# Mutating a minibinder against an LpxI C-terminal domain-containing protein

The target is an LpxI C-terminal domain-containing protein from a Verrucomicrobiota bacterium, and the sequence shown may be just one domain of it.

Target sequence: MLLPATTFLEDLLAGKGLIAGPKPSRREKSDIDLGWDIAQKIAALDIGQTLIVKNGAVLAIEGFDGTNETIRRGGALGRSGTVMIKVAKPNQDMRFDVPVIGPETISVAVEAKIRVIALEADRTLLLEKADVIRAAQTAGISVIGH

Starting minibinder, 88 residues: DDEDDEDDEEEEKKFIRLNRKYILLVLDLLEAIKEAKNAEEKEEVKEEYEEELEELTGEDYGELKKYNPELFENIQKNFGNLLGQVVN

The site on the target combines a helical surface (L34, I38, K41, I42 and L45), a strand running from A57 to I61, and the helix residues R73 and L77. Loops supply I47, N55, G56, G63, F64 and R79. The binder faces this largely hydrophobic site with its first and third helices.

All structures and binding effects here are model predictions, so experiments might show something different. Mutations are always in the binder, and each mutant is compared with the parent sequence, the best design up to that point.

## E11->L/I16->N/L30->I

In what direction, if any, is E11->L/I16->N/L30->I predicted to move binding?

Upward. Binder I16 only rests against target A57, whereas N16 keeps that contact and hydrogen-bonds to the backbone of target N55. The side chain at binder position 30 shifts from target L45 to I47, and position 11 stays off the interface. An amide suits the exposed backbone of a loop, but the gain cannot be assigned to any one mutation. All three enter the parent sequence.

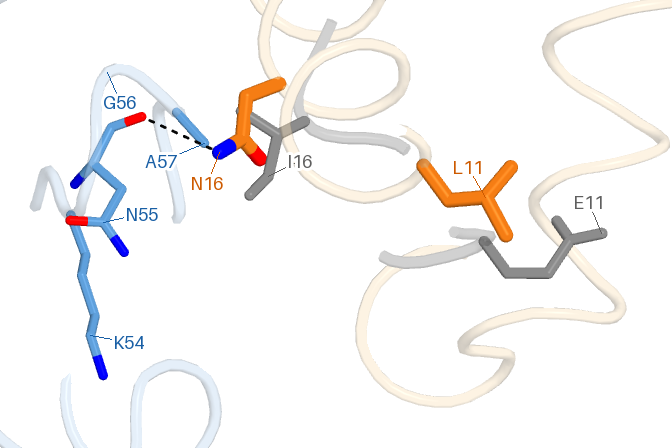
I16->N and E11->L with target K54, N55, G56 and A57; in the close-ups, old side chains are gray, new ones orange and target residues blue. Only one of the repeated predictions is pictured each time, with dashes for its possible hydrogen bonds; only those that persist from model to model count as bonds in the text.

## N78->Q

How would N78->Q change the binder's modelled engagement with the target?

It strengthens engagement greatly. In the parent sequence, N78 hydrogen-bonds to target R73. Q78 instead lies against target I61 and bonds to its backbone, contacts that N78 also makes in the starting design. Glutamine is one carbon longer, which may let its amide reach the strand more comfortably. Binder R20 also gains target I38, while binder N74 loses target L59 and L77. Q78 is carried forward.

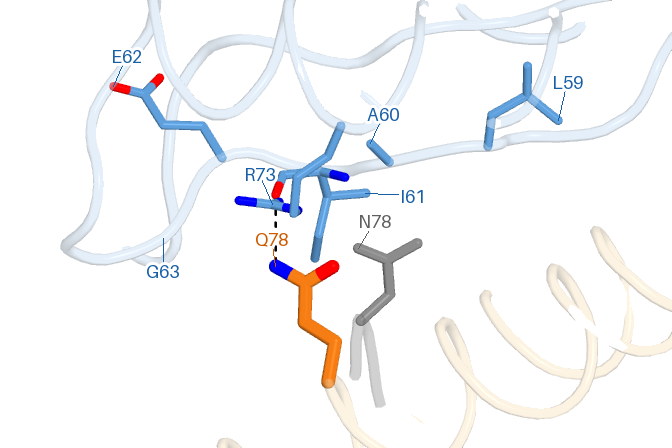
N78->Q with the target's L59 to G63 and R73.

## N16->S/N19->Y/L27->I

Is N16->S/N19->Y/L27->I expected to improve binding, or is it a liability?

It is a major liability. Binder S16 only grazes target N55, without the earlier hydrogen bond, while Y19 still bonds to the backbone of target V58. Binder L27 spans target K41, I42 and L45, but I27, which branches closer to the backbone, reaches only I42. Binder R20 also loses its hold on target I38 and G56. Any of these losses could contribute, and the parent sequence stays.

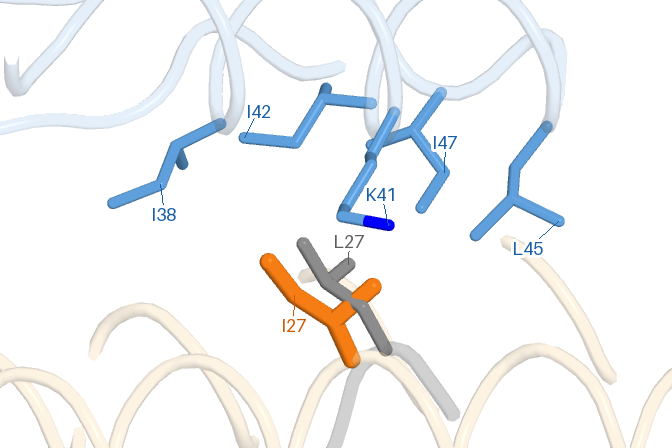
L27->I with target I38, K41, I42, L45 and I47.

## Y61->L

Which word fits the Y61->L mutant's predicted binding: stronger or weaker?

Weaker, by a wide margin. Binder position 61 sits in the second helix and makes no lasting contact with the target as either residue, so the contacts do not explain the drop. The tyrosine ring may support the binder's own fold in a way that leucine cannot. Y61 is kept.

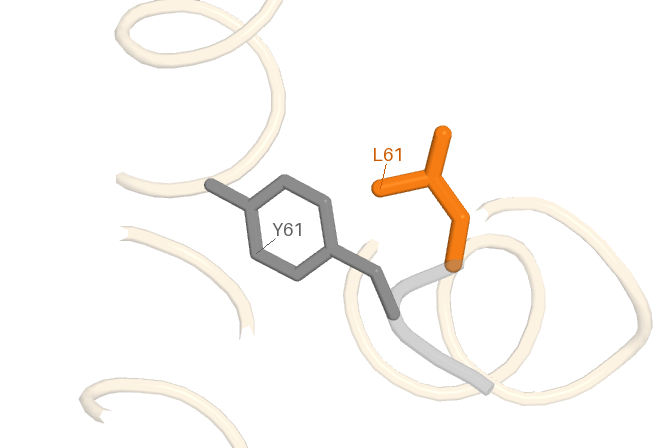
Y61->L, with no target residue near enough to draw.

## I23->M/E31->A/Q78->M

What is the computed verdict on I23->M/E31->A/Q78->M?

Unfavourable, with much weaker binding. Binder M23 adds target I38 and I61 to the existing V58 contact, and M78 stretches along target L59, A60 and I61. However, M78 has no amide to bond with the I61 backbone, and A31 gives up the salt bridge to target K41 and most of the contact with L45. The wider hydrophobic coverage may not repay these polar losses. None of the three is adopted.

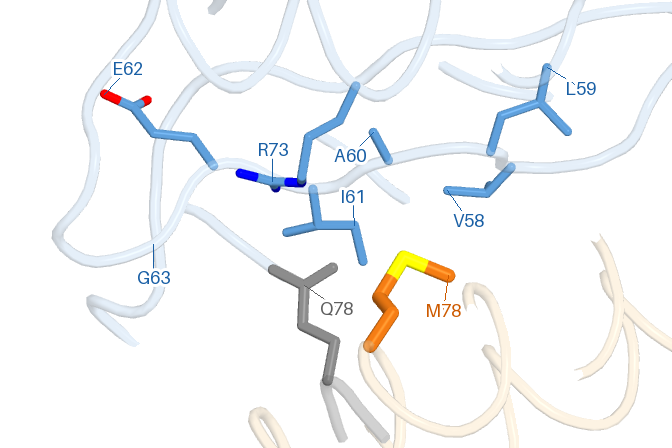
Q78->M with the target's V58 to G63 and R73.

## K14->R/A36->G/K65->I

Which way, if any, would K14->R/A36->G/K65->I shift predicted binding?

Sharply downward. None of these binder positions holds the target before or after, so the contacts offer no explanation. Glycine could loosen the loop at position 36, and isoleucine replaces a charge in the second helix, but their effects cannot be separated here. The parent sequence stands.

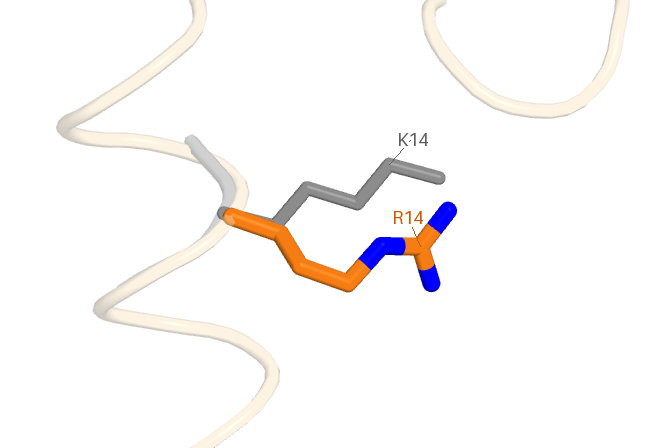
K14->R, with no target residue in drawing range.

## L71->A

What would L71->A do to modelled engagement with the target?

It weakens engagement severely. L71, in the binder's third helix, sits against target L59, whereas alanine only brushes L59 and L77. Removing most of the side chain probably leaves this hydrophobic patch poorly filled. New hydrogen bonds from binder E12 and N74 do not make up for it, and L71 stays.

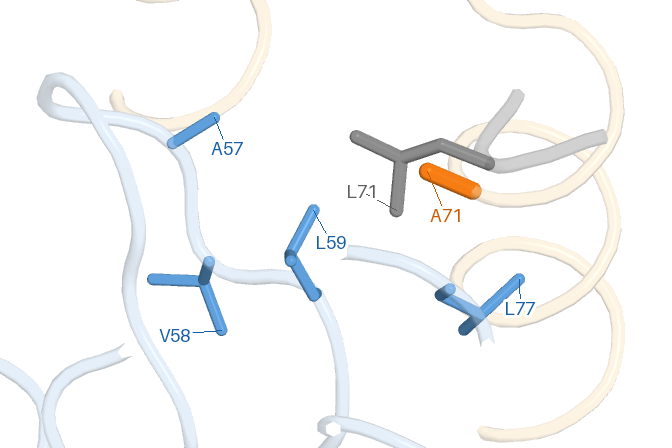
L71->A with target A57, V58, L59 and L77.

## K65->I/Q85->R

Does K65->I/Q85->R improve predicted binding, or is it a liability?

It is a serious liability. Binder Q85 leans on target F64, which R85 scarcely reaches, and position 65 remains away from the target. This is the second steep drop involving K65->I, which casts suspicion on it, although it has company both times. Neither mutation is kept.

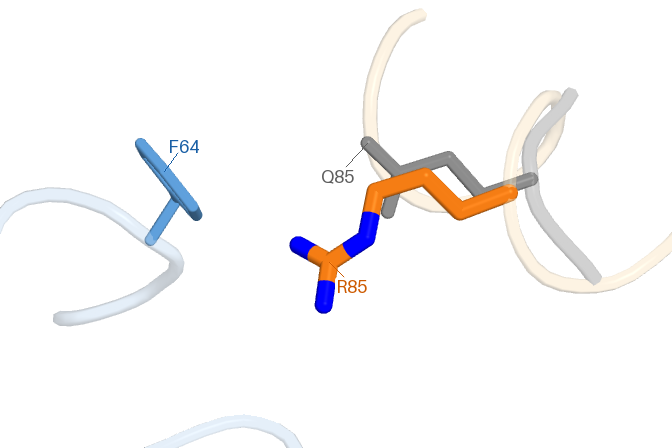
Q85->R beside target F64.

## I23->F/L27->T/E31->Y

Is the I23->F/L27->T/E31->Y mutant expected to bind more strongly or more weakly?

Far more weakly. In the parent sequence, binder I23 meets target V58, L27 covers target K41, I42 and L45, and E31 pairs with K41. The mutant cannot be placed reliably on the target, so its contacts are unknown. Two bulky rings and a small polar residue on one helix face plausibly spoil the fit. The parent sequence is unchanged.

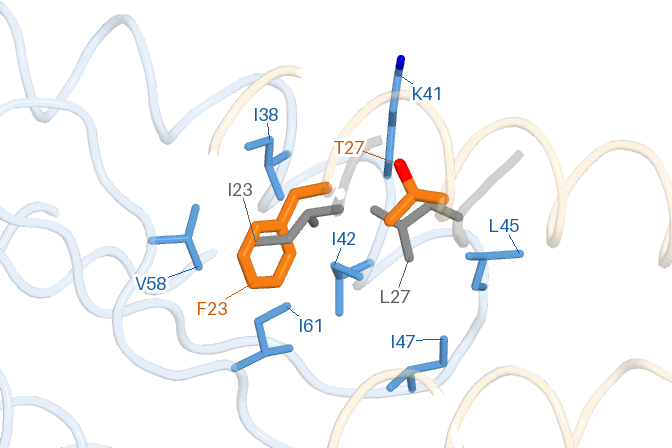
L27->T and I23->F with target I38, K41, I42, L45, I47, V58 and I61.

## D28->W

What verdict do the predictions give on D28->W?

Unfavourable, with a large loss of binding. Binder D28 forms a salt bridge with target K41, while W28 finds no stable contact with the target. A negative charge seems to suit this spot beside the lysine much better than a large neutral ring. D28 remains.

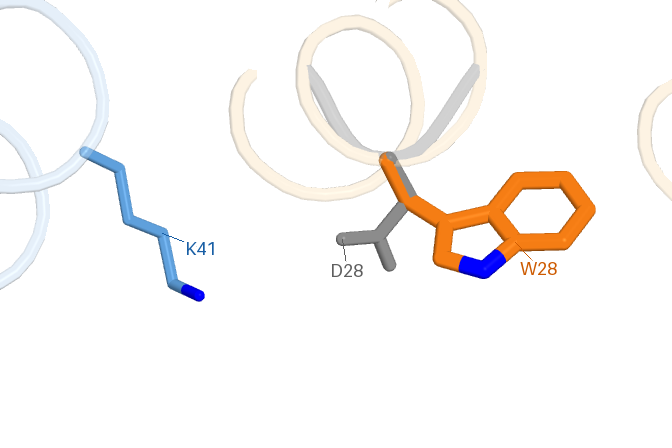
D28->W beside target K41.

## L56->I/F79->L

In what direction, if any, would L56->I/F79->L move computed binding?

Upward. Binder position 56 is off the interface, and L79 makes less contact with target I61 than F79 does. Next door, binder Q78 stops resting against I61 but gains hydrogen bonds to target R73 and the L59 backbone, while binder N74 meets target L77. The smaller residue at 79 may let the third helix settle differently, though neither mutation is tested alone. Both join the parent sequence.

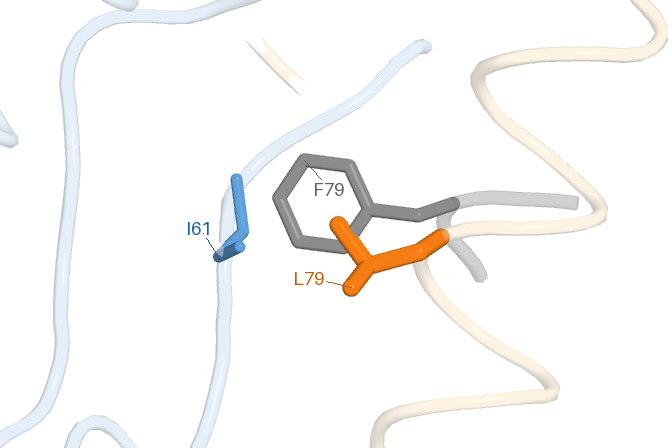
F79->L beside target I61.

## A39->K/Q85->R

How is A39->K/Q85->R predicted to change engagement with the target?

It leaves engagement about the same. Binder position 39, in the second helix, is clear of the target as either residue. R85 lies against target F64 as Q85 does, probably because both have a hydrocarbon stem to offer the ring. The mutant is not adopted.

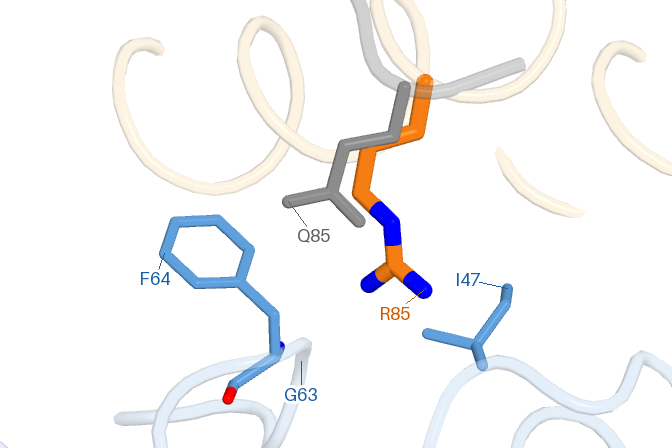
Q85->R with target I47, G63 and F64.

## N19->M

Would N19->M be an improvement or a liability for modelled binding?

A liability. Binder N19 touches target A57 and hydrogen-bonds to the V58 backbone, while methionine cannot make that bond and only skims V58. Neighbouring binder R20 also loses its bond to the backbone of target G56. This strand edge appears to want a hydrogen-bonding partner, so N19 is retained.

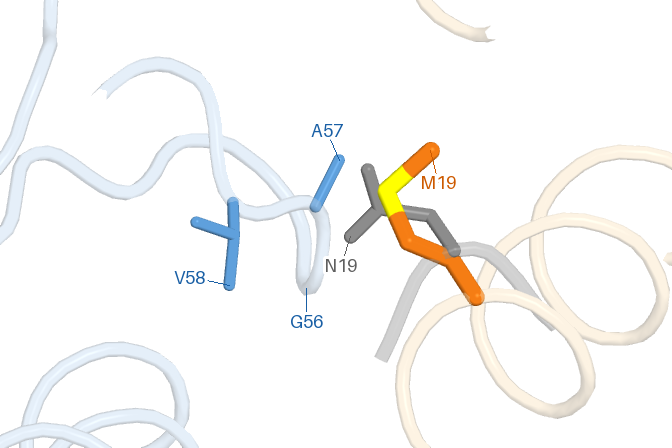
N19->M with target G56, A57 and V58.

## N16->G/Q85->Y

Which describes the expected binding of the N16->G/Q85->Y mutant: stronger or weaker?

Neither; it is about equal. Binder G16 loses the hydrogen bond to target N55, and Y85 keeps the contact with target F64. Meanwhile, binder E12 bonds to N55 and forms a salt bridge with target R27, which may offset the loss. N16 therefore looks replaceable in this setting, but the parent sequence stays.

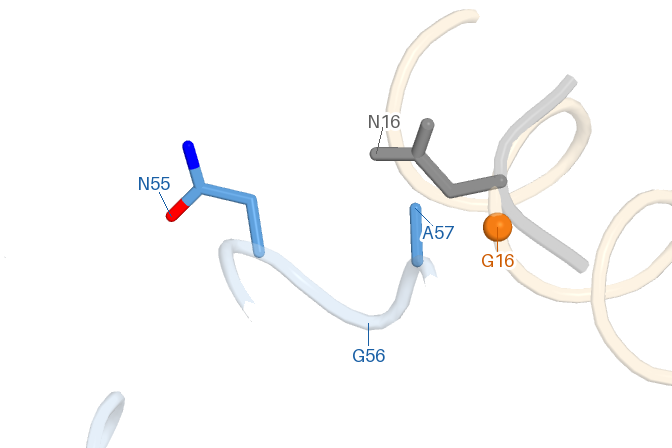
N16->G with target N55, G56 and A57.

## E12->Q/N81->G/V86->A

What is the predicted verdict on E12->Q/N81->G/V86->A?

Neutral, with binding essentially unchanged. Binder position 12 lies in the first helix, and 81 and 86 lie in the third. None has a persistent target contact before or after, which fits the result. They are not carried forward.

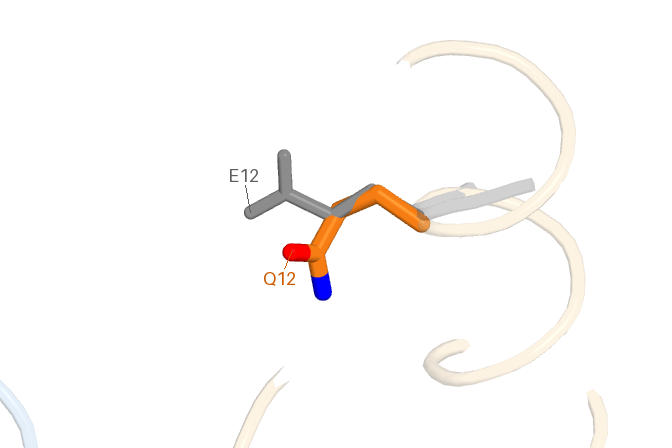
E12->Q, with no target residue close enough to show.

## E43->Q

Which way, if any, is E43->Q expected to move binding?

In no direction; it stays about where it is. This mutation removes a charge from the binder's second helix while preserving side-chain size. Neither residue engages the target, and the parent sequence keeps E43.

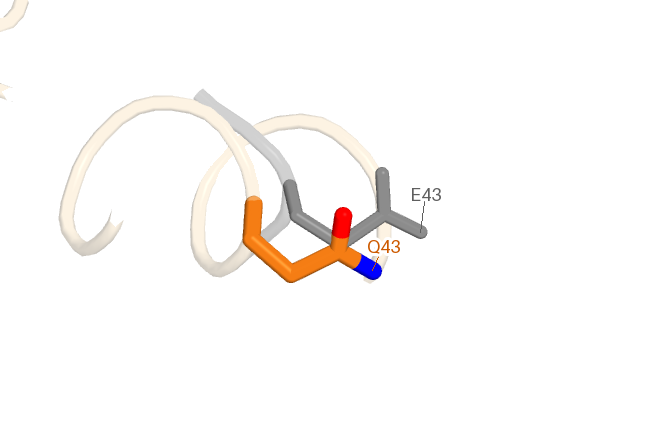
E43->Q, with no target residue nearby to draw.

## Q85->R

How would Q85->R alone change predicted engagement?

It leaves engagement much as it is. Binder Q85 and R85 both rest on target F64, so the added charge seems to matter little. This points further toward K65->I as the cause of the drop with K65->I/Q85->R, although that mutant comes from an earlier parent sequence. Q85 stays.

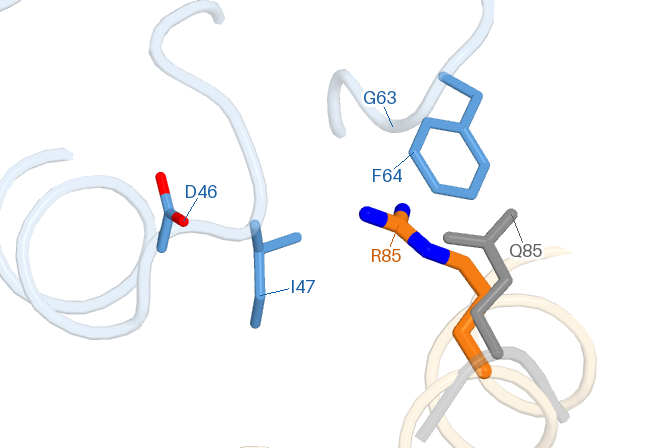
Q85->R with target D46, I47, G63 and F64.

## L71->V/N74->R

Does L71->V/N74->R help computed binding, or is it a liability?

It is a liability. Binder V71 keeps target L59 and adds L77, and R74 contacts L77 as N74 does. The losses lie elsewhere, including binder E70's salt bridge to target R79 and binder Q78's bond to the target L59 backbone. A shorter residue at 71, or a new positive charge near the target's arginines, might shift the helix. Neither is adopted.

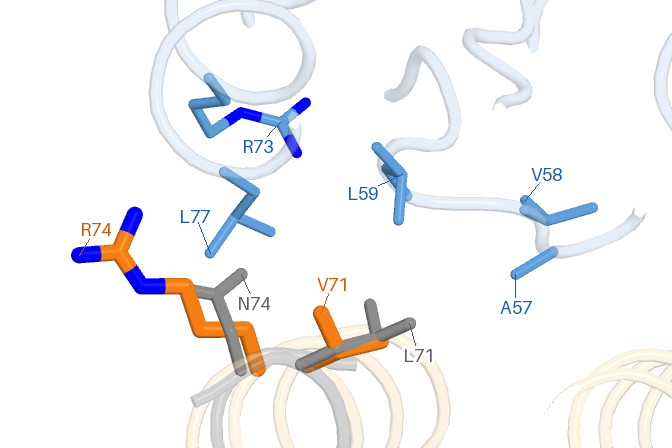
L71->V and N74->R with target A57, V58, L59, R73 and L77.

## R20->S/L71->Y/Q85->V

Is predicted binding stronger or weaker for R20->S/L71->Y/Q85->V?

Much weaker. Binder R20 lies along target L34, I38 and G56 and bonds to the G56 backbone, while the short S20 makes only glancing contact. Binder Y71 reaches target L59 and L77, but V85 nearly loses target F64. Binder I23 and L82 also come away from target I61. Losing arginine's reach is a plausible cause, though it is not isolated. The parent sequence stands.

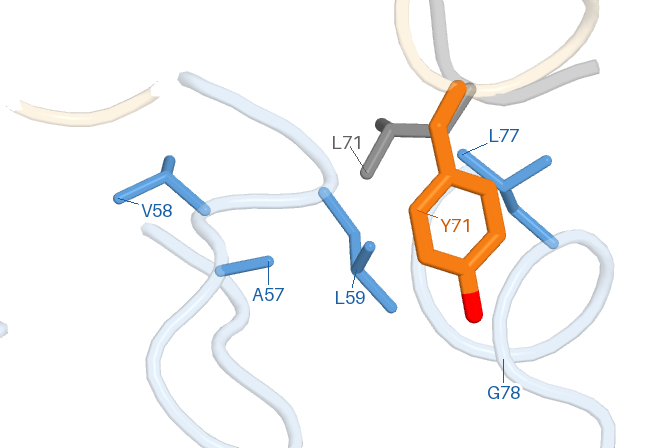
L71->Y with target A57, V58, L59, L77 and G78.

## What does this target want from a binder?

The best design carries E11->L/I16->N/L30->I/L56->I/N78->Q/F79->L. It is predicted to bind far better than the starting design, and its interface is modelled with confidence.

Final sequence: DDEDDEDDEELEKKFNRLNRKYILLVLDLIEAIKEAKNAEEKEEVKEEYEEELEEITGEDYGELKKYNPELFENIQKQLGNLLGQVVN

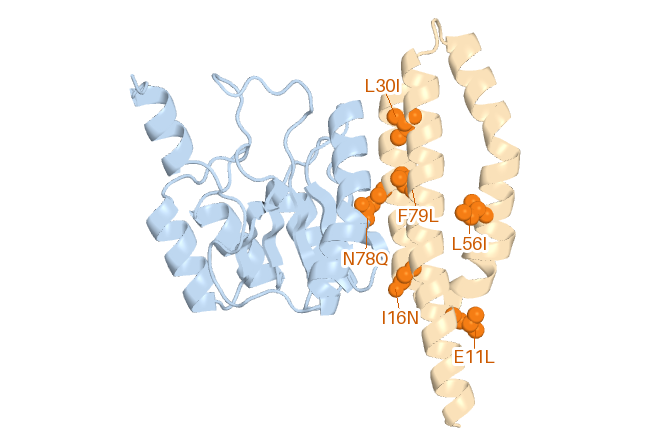
The final complex, with the target pale blue, the binder pale orange and side chains that differ from the start as orange spheres.

The predictions favor hydrogen-bonding side chains facing the target's backbone from N55 to I61. Binder Q78 has the clearest support, followed by N19. Binder R20 and N16 extend this network, although N16 appears more dispensable.

They also favor medium-sized aliphatic residues over the hydrophobic surface. Binder L71 against target L59 is the best-supported case, and no mutant that replaces it does as well. Binder I23, L24, L27, I30 and L82 cover the target's I38, I42, L45, I47, V58 and I61, though none is tested alone. At the edges, binder D28 supplies a negative charge for target K41, and binder E70 pairs with target R79. Binder position 85, beside target F64, tolerates glutamine, arginine or tyrosine.

The predictions argue against trading the amide at 19 or the acid at 28 for a hydrophobic residue, cutting L71 down to alanine, or remodelling positions 23, 27 and 31 together. Distance from the target is no guarantee of safety either: binder Y61, and probably K65, are best left in place despite making no lasting contact with it.